Designing a minibinder against a WapI family immunity protein

A tryptophan on a strand marks the site explored here, on a WapI family immunity protein from Hyphomicrobiales. Around it lie other aromatic residues and loops rich in aspartate and glutamate. All structures and binding changes below are computed, and none has been confirmed by measurement.

Target sequence: MDKRPPKADEPDILLAGLSLWAMSREFPDSDDYWDGNWINILARVDASGARIEVQGPYVRSDELGVFHDQLATLYRDLRGSAELKCIEPALRAKVTCGLLGQIEVIVDITPDHLFQSHHFVFTVDQSCLVVTLAGCRRVLQLFPVKNAPDRPTE

Starting binder, 67 residues: MRIAFVKVRFTYEDGTEIDVVIPIISDGLTPDEVRILASKYGYQEMRARGIDVPEGVKVKATILVEV

The predicted pose of the binder on its target:
Amino acid sequence: MDKRPPKADEPDILLAGLSLWAMSREFPDSDDYWDGNWINILARVDASGARIEVQGPYVRSDELGVFHDQLATLYRDLRGSAELKCIEPALRAKVTCGLLGQIEVIVDITPDHLFQSHHFVFTVDQSCLVVTLAGCRRVLQLFPVKNAPDRPTE
Amino acid sequence: MRIAFVKVRFTYEDGTEIDVVIPIISDGLTPDEVRILASKYGYQEMRARGIDVPEGVKVKATILVEV
């Protein structure tokens, strides 16, 4: 019986120096929106002279969905921003497209937000976002948002 | 730094109630987000205590105080 989390060579989501593996639902038997959408992830940032890794139920399917939709709009319009804004402080990412079409990626990652702060800045081109968007879609297919609250047609 | 103390109540079908109090760093979070986090940590605390939380147990998070 394998008690170790699976670790693939390719991340499920690649965003500049950030690699993310979506491994399981934290509470797979819950269909409740509040408890059923936590995803166990492994996230790692690789940058010059640094590697920071966190593992735990730190991202929600709905948070990833919002990020994907914002990033798709940014990709299409070549302006604006997209943010992976998580309730848990372990991981946050923001993608911004500037006036000249430059794309900046900011990643904040910490295994202990009381005692550590790790902030990374990357520059990427538009083609890198295609890979990121595809990864987000794959994860959302594996871990769709459960019981999302009713809302107007979007 | 603000800390919310949240009571997470597990109510079993037989009427048994188990309460766990969870501290949450609440800076930048709405009350709903604080309750969502506290529920997750409450489930994890029950798991750590070896107390089963089967389907049908009702879970309610109530913010007691924020400091």
């Amino acid at each position: 019986m394998d008690k170790r989390p699976p670790k693939a060579d390719e991340p499920d989501i690649l965003l500049a120096g950030l690699s993310l593996w979506a491994m399981s639902r934290e509470f797979p038997d819950s269909d409740d929106y509040w408890d059923g959408n936590w995803i166990n992830i492994l996230a790692r940032v690789d940058a010059s002279g640094a590697r920071i890794e966190v593992q735990g139920p730190y991202v929600r399917s709905d948070e990833l969905g919002v990020f994907h939709d914002q990033l798709a709009t940014l990709y299409r319009d070549l302006r604006g921003s997209a943010e992976l804004k998580c309730i848990e402080p372990a991981l946050r990412a923001k993608v911004t497209c500037g006036l000249l079409g430059q794309i900046e990626v900011i990643v904040d990652i910490t295994p202990d937000h009381l005692f550590q702060s790790h902030h990374f800045v990357f520059t990427v081109d538009q083609s890198c976002l295609v890979v990121t968007l595809a990864g987000c879609r794959r994860v959302l297919q594996l871990f769709p948002v459960k019981n999302a609250p009713d809302r107007p047609t979007e | 730094m603000r800390i919310a103390f949240v009571k997470v109540r597990f109510t079993y079908e037989d009427g048994t109630e188990i309460d766990v109090v969870i501290p949450i760093i609440s800076d930048g979070l709405t009350p709903d987000e604080v309750r969502i986090l506290a529920s997750k940590y409450g489930y994890q605390e029950m798991r750590a205590r070896g107390i089963d939380v089967p389907e049908g147990v009702k879970v309610k998070a109530t913010i007691l105080v924020e400091v």

The binder meets that tryptophan, Trp38, with its first helix, called simply the helix below. Every mutation is in the binder, and each mutant is compared with the parent sequence, meaning the best design so far.

1. L29A/K40R changes loop residue Leu29, which rests on target Ile87, and helix residue Lys40. The lysine lies against target Phe27, Trp38 and Pro57, hydrogen bonds to the Pro57 backbone and forms a salt bridge with Glu88. Does this mutant improve predicted binding? Result: No, it is a large regression. No reliable bound arrangement emerges, and either mutation could be responsible.

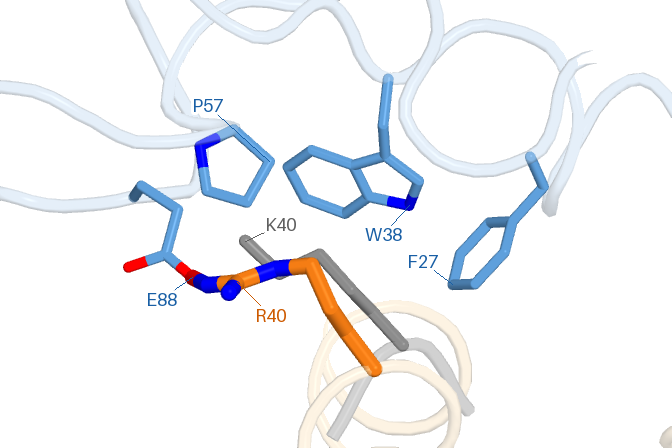
K40R beside target Phe27, Trp38, Pro57 and Glu88, with the old side chain gray, the new one orange and the target blue. Throughout, dashed lines are the polar contacts of just the one model drawn; the text goes by what most predictions agree on, which may be fewer bonds.

2. L37V shortens a helix residue that touches target Trp38, Ile87 and Glu88. What is the net effect on predicted binding? Result: A net loss. Valine still meets Trp38 and Ile87 but not Glu88, while binder Tyr43 gains a hydrogen bond to target Asp35. The smaller side chain probably fills this largely hydrophobic spot less well.

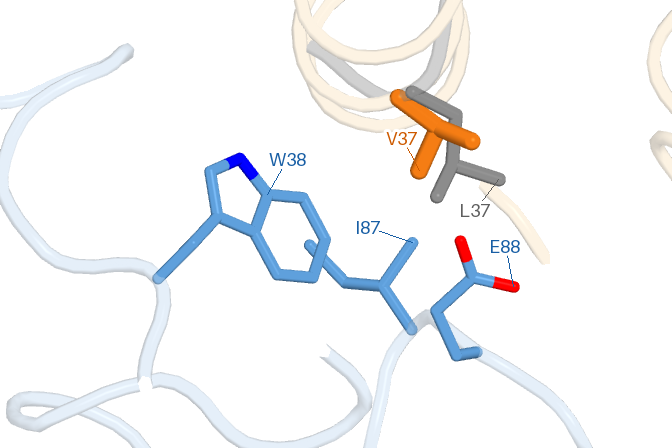
L37V with target Trp38, Ile87 and Glu88.

3. K40R alone replaces the lysine that runs past target Phe27 and Trp38 to bond with Pro57 and Glu88. Does it make the modelled binder weaker? Result: Yes, much weaker. The complex cannot be placed with confidence, so this mutation suffices without L29A. Arginine keeps the charge, but its broad, flat tip may not fit where lysine's compact amine does.

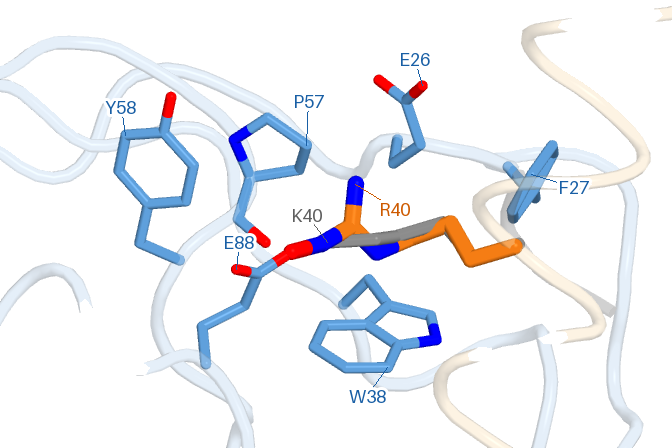
K40R among target Glu26, Phe27, Trp38, Pro57, Tyr58 and Glu88.

4. E33D/Y43R alters two helix residues: Glu33, which touches target Ile87, and Tyr43, which lies against target Phe27 and Asp35. Is the pair deleterious to predicted binding? Result: No, it is highly advantageous and becomes the parent sequence. Both positions keep their neighbours, Arg43 adds a salt bridge to Asp35, and binder Arg47 gains a hydrogen bond to the target's Glu26 backbone. The new charge pair is a plausible cause, though this mutant cannot separate the two mutations.

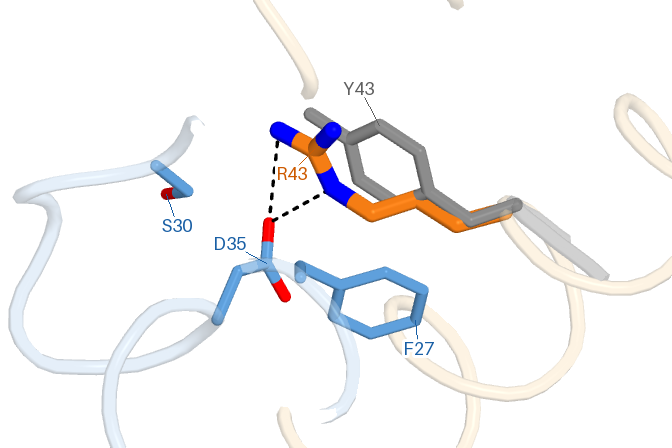
Y43R with target Phe27, Ser30 and Asp35.

5. K40E reverses the charge of the lysine bonded to target Glu88 and the Pro57 backbone. Does the mutant lose or gain predicted affinity? Result: It loses a great deal, and no dependable binding geometry is found. Glutamate cannot donate a hydrogen bond to the backbone and would probably repel Glu88.

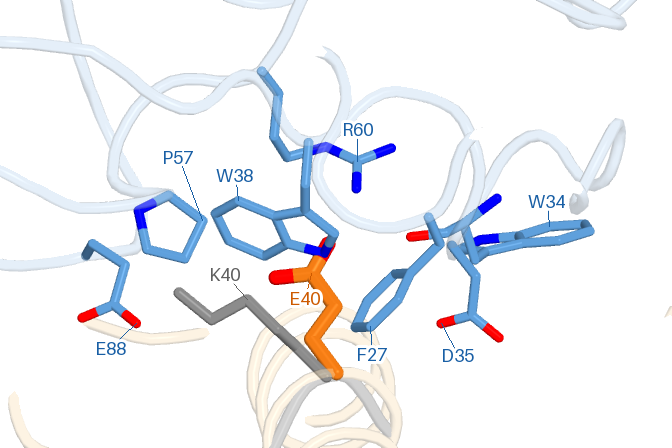
K40E laid onto the earlier design's pose, with target Phe27, Trp34, Asp35, Trp38, Pro57, Arg60 and Glu88.

6. V34I enlarges a helix residue that has no lasting contact with the target. Is this an improvement in computed binding? Result: No, it is neither better nor worse, and the parent sequence stays. Isoleucine also makes no stable contact, so its extra carbon seems to have nothing to offer the interface.

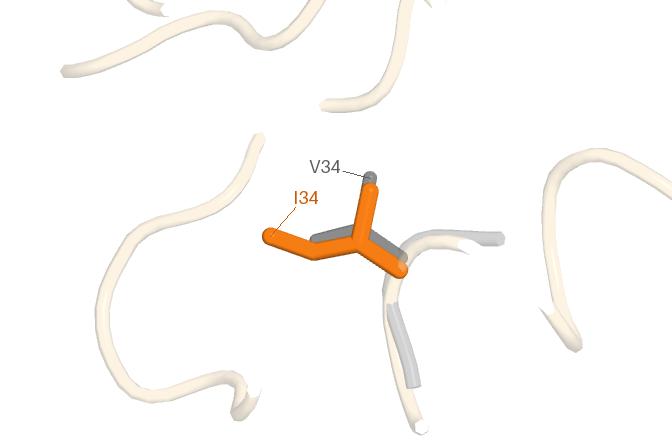
V34I, with no target residue near enough to draw.

7. K40R now enters the parent sequence carrying Asp33 and Arg43, where Lys40 still bonds to target Pro57 and Glu88. How does predicted binding change overall? Result: A large net loss, again without a trustworthy model of the complex. The gains elsewhere on the helix apparently cannot make up for a poor fit here.

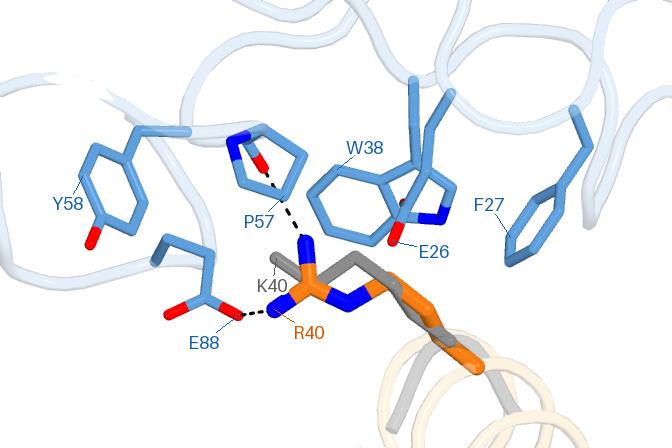
K40R surrounded by target Glu26, Phe27, Trp38, Pro57, Tyr58 and Glu88.

8. E55K changes a loop glutamate that sits near the like charge of target Asp31. Is the binder expected to be weaker? Result: No, stronger, and the mutation is carried forward. Lys55 forms a salt bridge with Asp31, and binder Asp32 and Arg35 now touch target Trp34. Turning a repulsion into an attraction is the likely benefit.

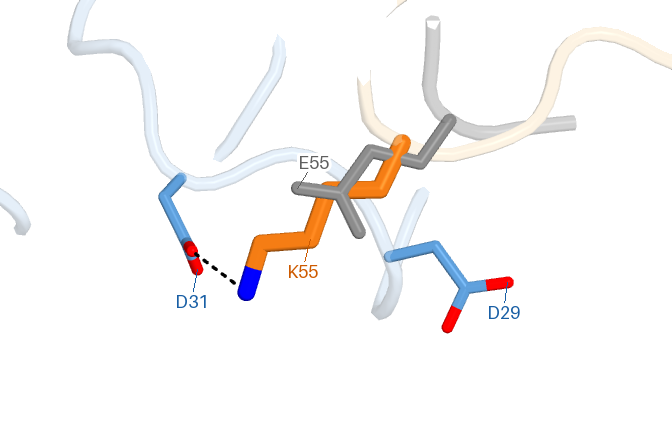
E55K with target Asp29 and Asp31.

9. D32M puts methionine in place of the binder's Asp32, a helix residue resting on target Trp34. Does it harm predicted binding? Result: No, it is about neutral and is not kept. Methionine touches target Trp34 and Thr153, while binder Arg35 loses its contact with Trp34. Extra packing at this position appears to count for little.

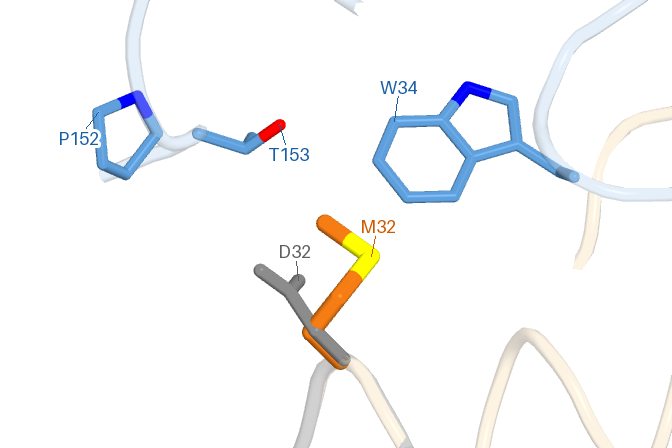
D32M with target Trp34, Pro152 and Thr153.

10. R43Y restores tyrosine in place of the arginine that lies on target Phe27 and pairs with Asp35. Does modelled affinity rise or fall? Result: It falls. Tyrosine touches both residues but forms no salt bridge. Binder Asp32 and Arg35 also slip off target Trp34, and Gln44 off target Phe27. Because binder Asp33 stays, this isolates a benefit from Arg43, probably through its charge.

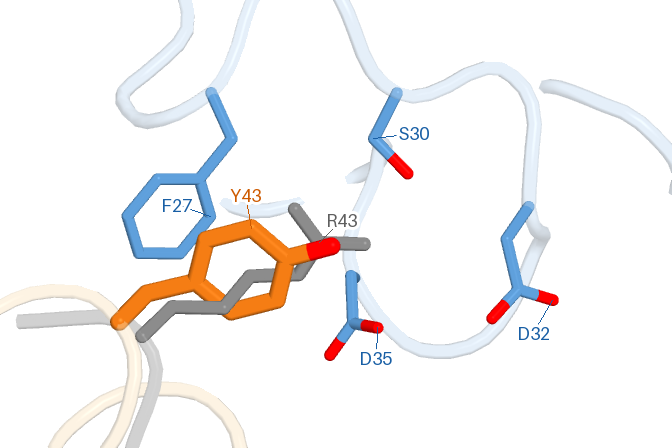
R43Y with target Phe27, Ser30, Asp32 and Asp35.

11. S39R replaces a small helix residue that hydrogen bonds to target Asp35. Does the mutant improve on the parent sequence's predicted binding? Result: Yes, and it becomes the new parent sequence. Arg39 forms salt bridges with target Asp32 and Asp35 and lies against Trp34. Binder Tyr41 gains packing with target Glu88, while binder Asp32 and Arg35 leave Trp34. A long, positive side chain seems well matched to this acidic loop and its aromatic ring.

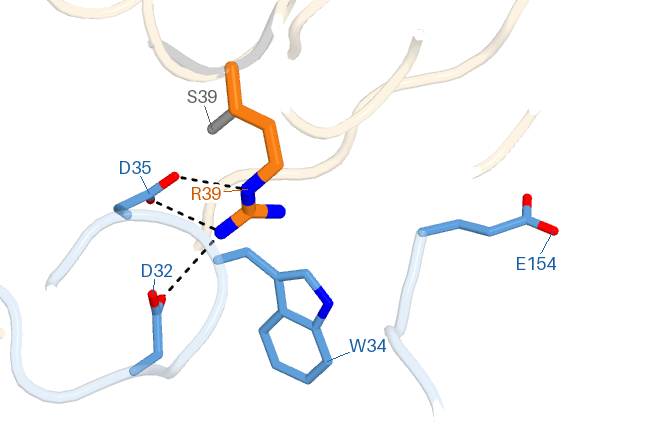
S39R with target Asp32, Trp34, Asp35 and Glu154.

12. D32E/K60R changes binder Asp32 on the helix and Lys60 on the third strand, neither of which consistently touches the target in this parent sequence. What is the net computed effect on binding? Result: Essentially none, so neither is kept. Glu32 comes near the like charge of target Glu154 without evident cost, and Arg60 makes no lasting contact. Both mutations preserve charge away from the main interface, which may explain the indifference.

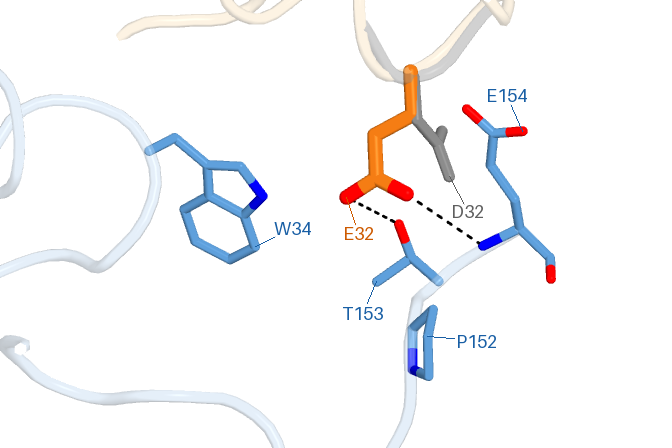
D32E with target Trp34, Pro149's neighbours Pro152 and Thr153, and Glu154.

13. K40F puts an aromatic ring in place of the lysine that touches target Phe27, Trp38 and Pro57 and pairs with Glu88. Is predicted binding weaker? Result: Yes, far weaker. Phenylalanine keeps the packing but loses the backbone hydrogen bond and the salt bridge. Binder Leu37 and Tyr41 also stop packing against Glu88, and Arg47 loses its bond to the target's Glu26 backbone. Given the arginine and glutamate results, this position seems to need both lysine's charge and its shape.

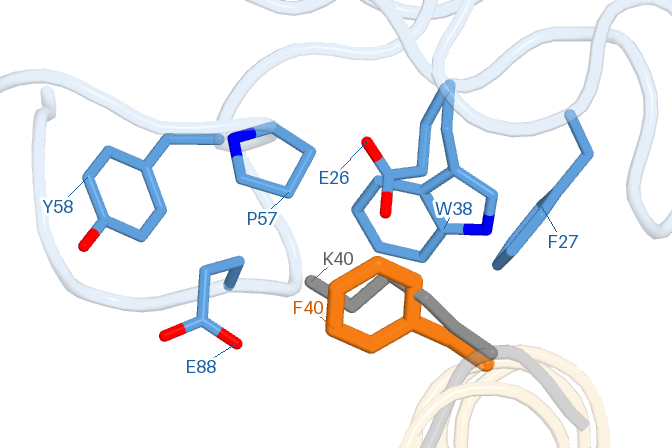
K40F among target Glu26, Phe27, Trp38, Pro57, Tyr58 and Glu88.

14. Q44L replaces a helix glutamine that hydrogen bonds to target Glu26 and touches Phe27. Is it deleterious to modelled binding? Result: No, it is roughly neutral, and Gln44 stays. Leucine keeps the Phe27 contact without the hydrogen bond. That bond may be worth little, or a more hydrophobic contact may offset its loss.

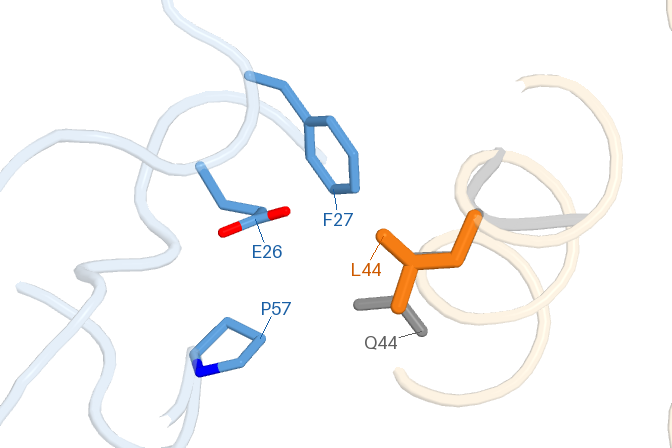
Q44L with target Glu26, Phe27 and Pro57.

15. R35Q/L37I changes two helix residues: Arg35, now without a stable target contact, and Leu37, which meets target Trp38, Ile87 and Glu88. Is predicted affinity lost or gained? Result: Neither, and the parent sequence stands. Gln35 stays out of contact, Ile37 touches only Trp38 and Ile87, and binder Ile36 loses contact with target Arg60. Valine also missed Glu88 yet fared worse, so bulk may matter more than that contact, although R35Q clouds the comparison.

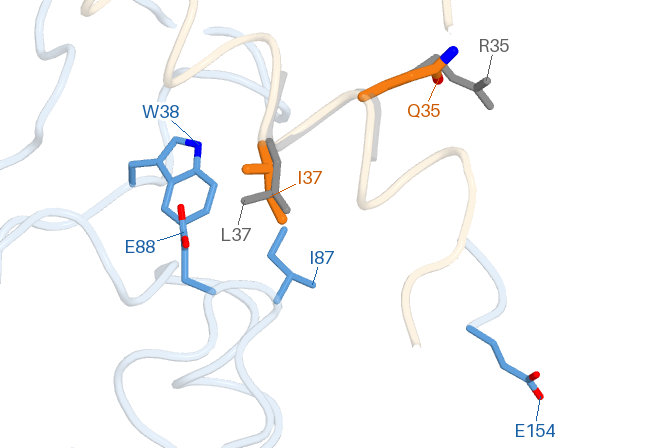
L37I and R35Q with target Trp38, Ile87, Glu88 and Glu154.

16. D32W places a large ring at binder Asp32, which has no persistent target contact in the parent sequence. Does predicted binding improve? Result: No, it is about the same, and the mutation is dropped. The new tryptophan leans on target Trp34 but, as with methionine, added contact brings no clear gain.

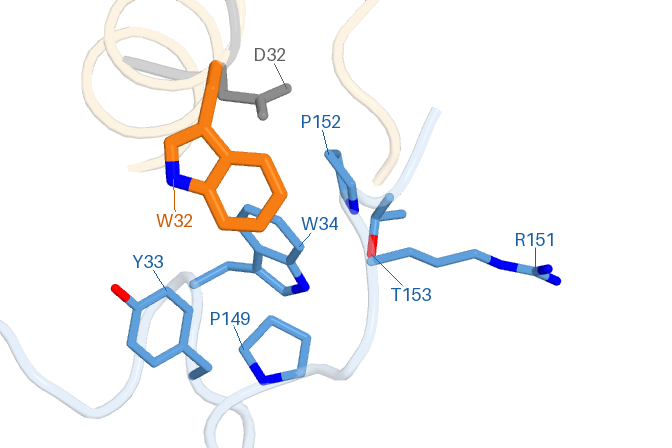
D32W with target Tyr33, Trp34, Pro149, Arg151, Pro152 and Thr153.

17. R39K/K55Y replaces helix residue Arg39, which pairs with target Asp32 and Asp35 and lies on Trp34, and loop residue Lys55, which touches target Asp29 and pairs with Asp31. What is the net effect on expected binding? Result: A large net loss. Lys39 merely touches Asp35, Tyr55 only grazes Asp29, and the salt bridges at both positions vanish. Binder Ile36 and Tyr41 also lose packing with target Arg60 and Glu88, respectively. The missing charge pairs probably explain the drop, but each mutation's share is unknown.

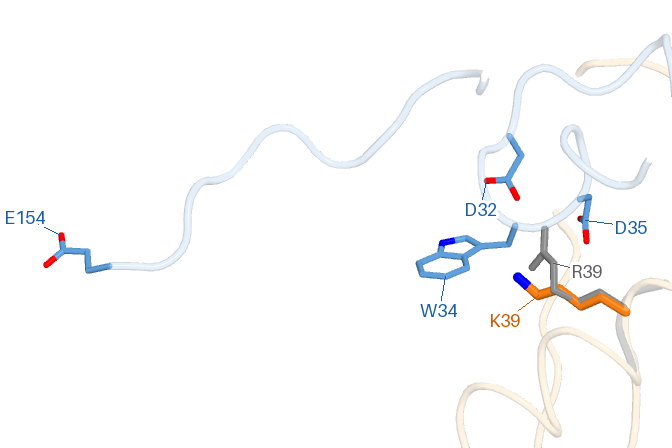
R39K with target Asp32, Trp34, Asp35 and Glu154.

The best design overall is mutant 11, which carries E33D/S39R/Y43R/E55K. It is predicted to bind far better than the start, and its interface is modelled with confidence.

Final binder: MRIAFVKVRFTYEDGTEIDVVIPIISDGLTPDDVRILARKYGRQEMRARGIDVPKGVKVKATILVEV

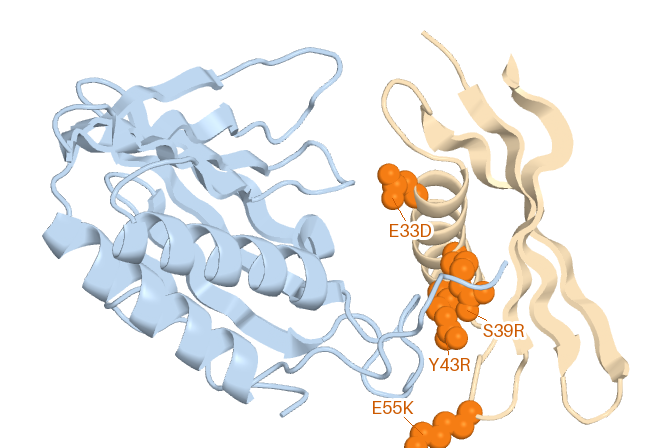
The final complex, with the target pale blue, the binder pale orange and side chains that differ from the start as orange spheres.

For this target, the predictions favor a helix that packs around Trp38 and offers positive side chains to the acidic loops. At the centre they favor lysine at binder position 40, reaching target Glu88 and the Pro57 backbone. Binder Ile36 and Leu37 cover target Trp38 and Ile87, with position 37 apparently needing a hydrophobic side chain larger than valine. Binder Tyr41 and Arg47 hold target Glu88 and Glu26, respectively, though neither was varied.

The favored additions are binder Arg39, facing target Asp32 and Asp35, Arg43, also facing Asp35, and Lys55, facing target Asp31. Binder positions 32, 34, 44 and 60 tolerate the mutations tried without a clear gain. The predictions argue against arginine, glutamate or phenylalanine at position 40, a negative charge at 55, and the combination of Lys39 with Tyr55. Positive charge alone is not enough: the side chain's shape also has to suit its place.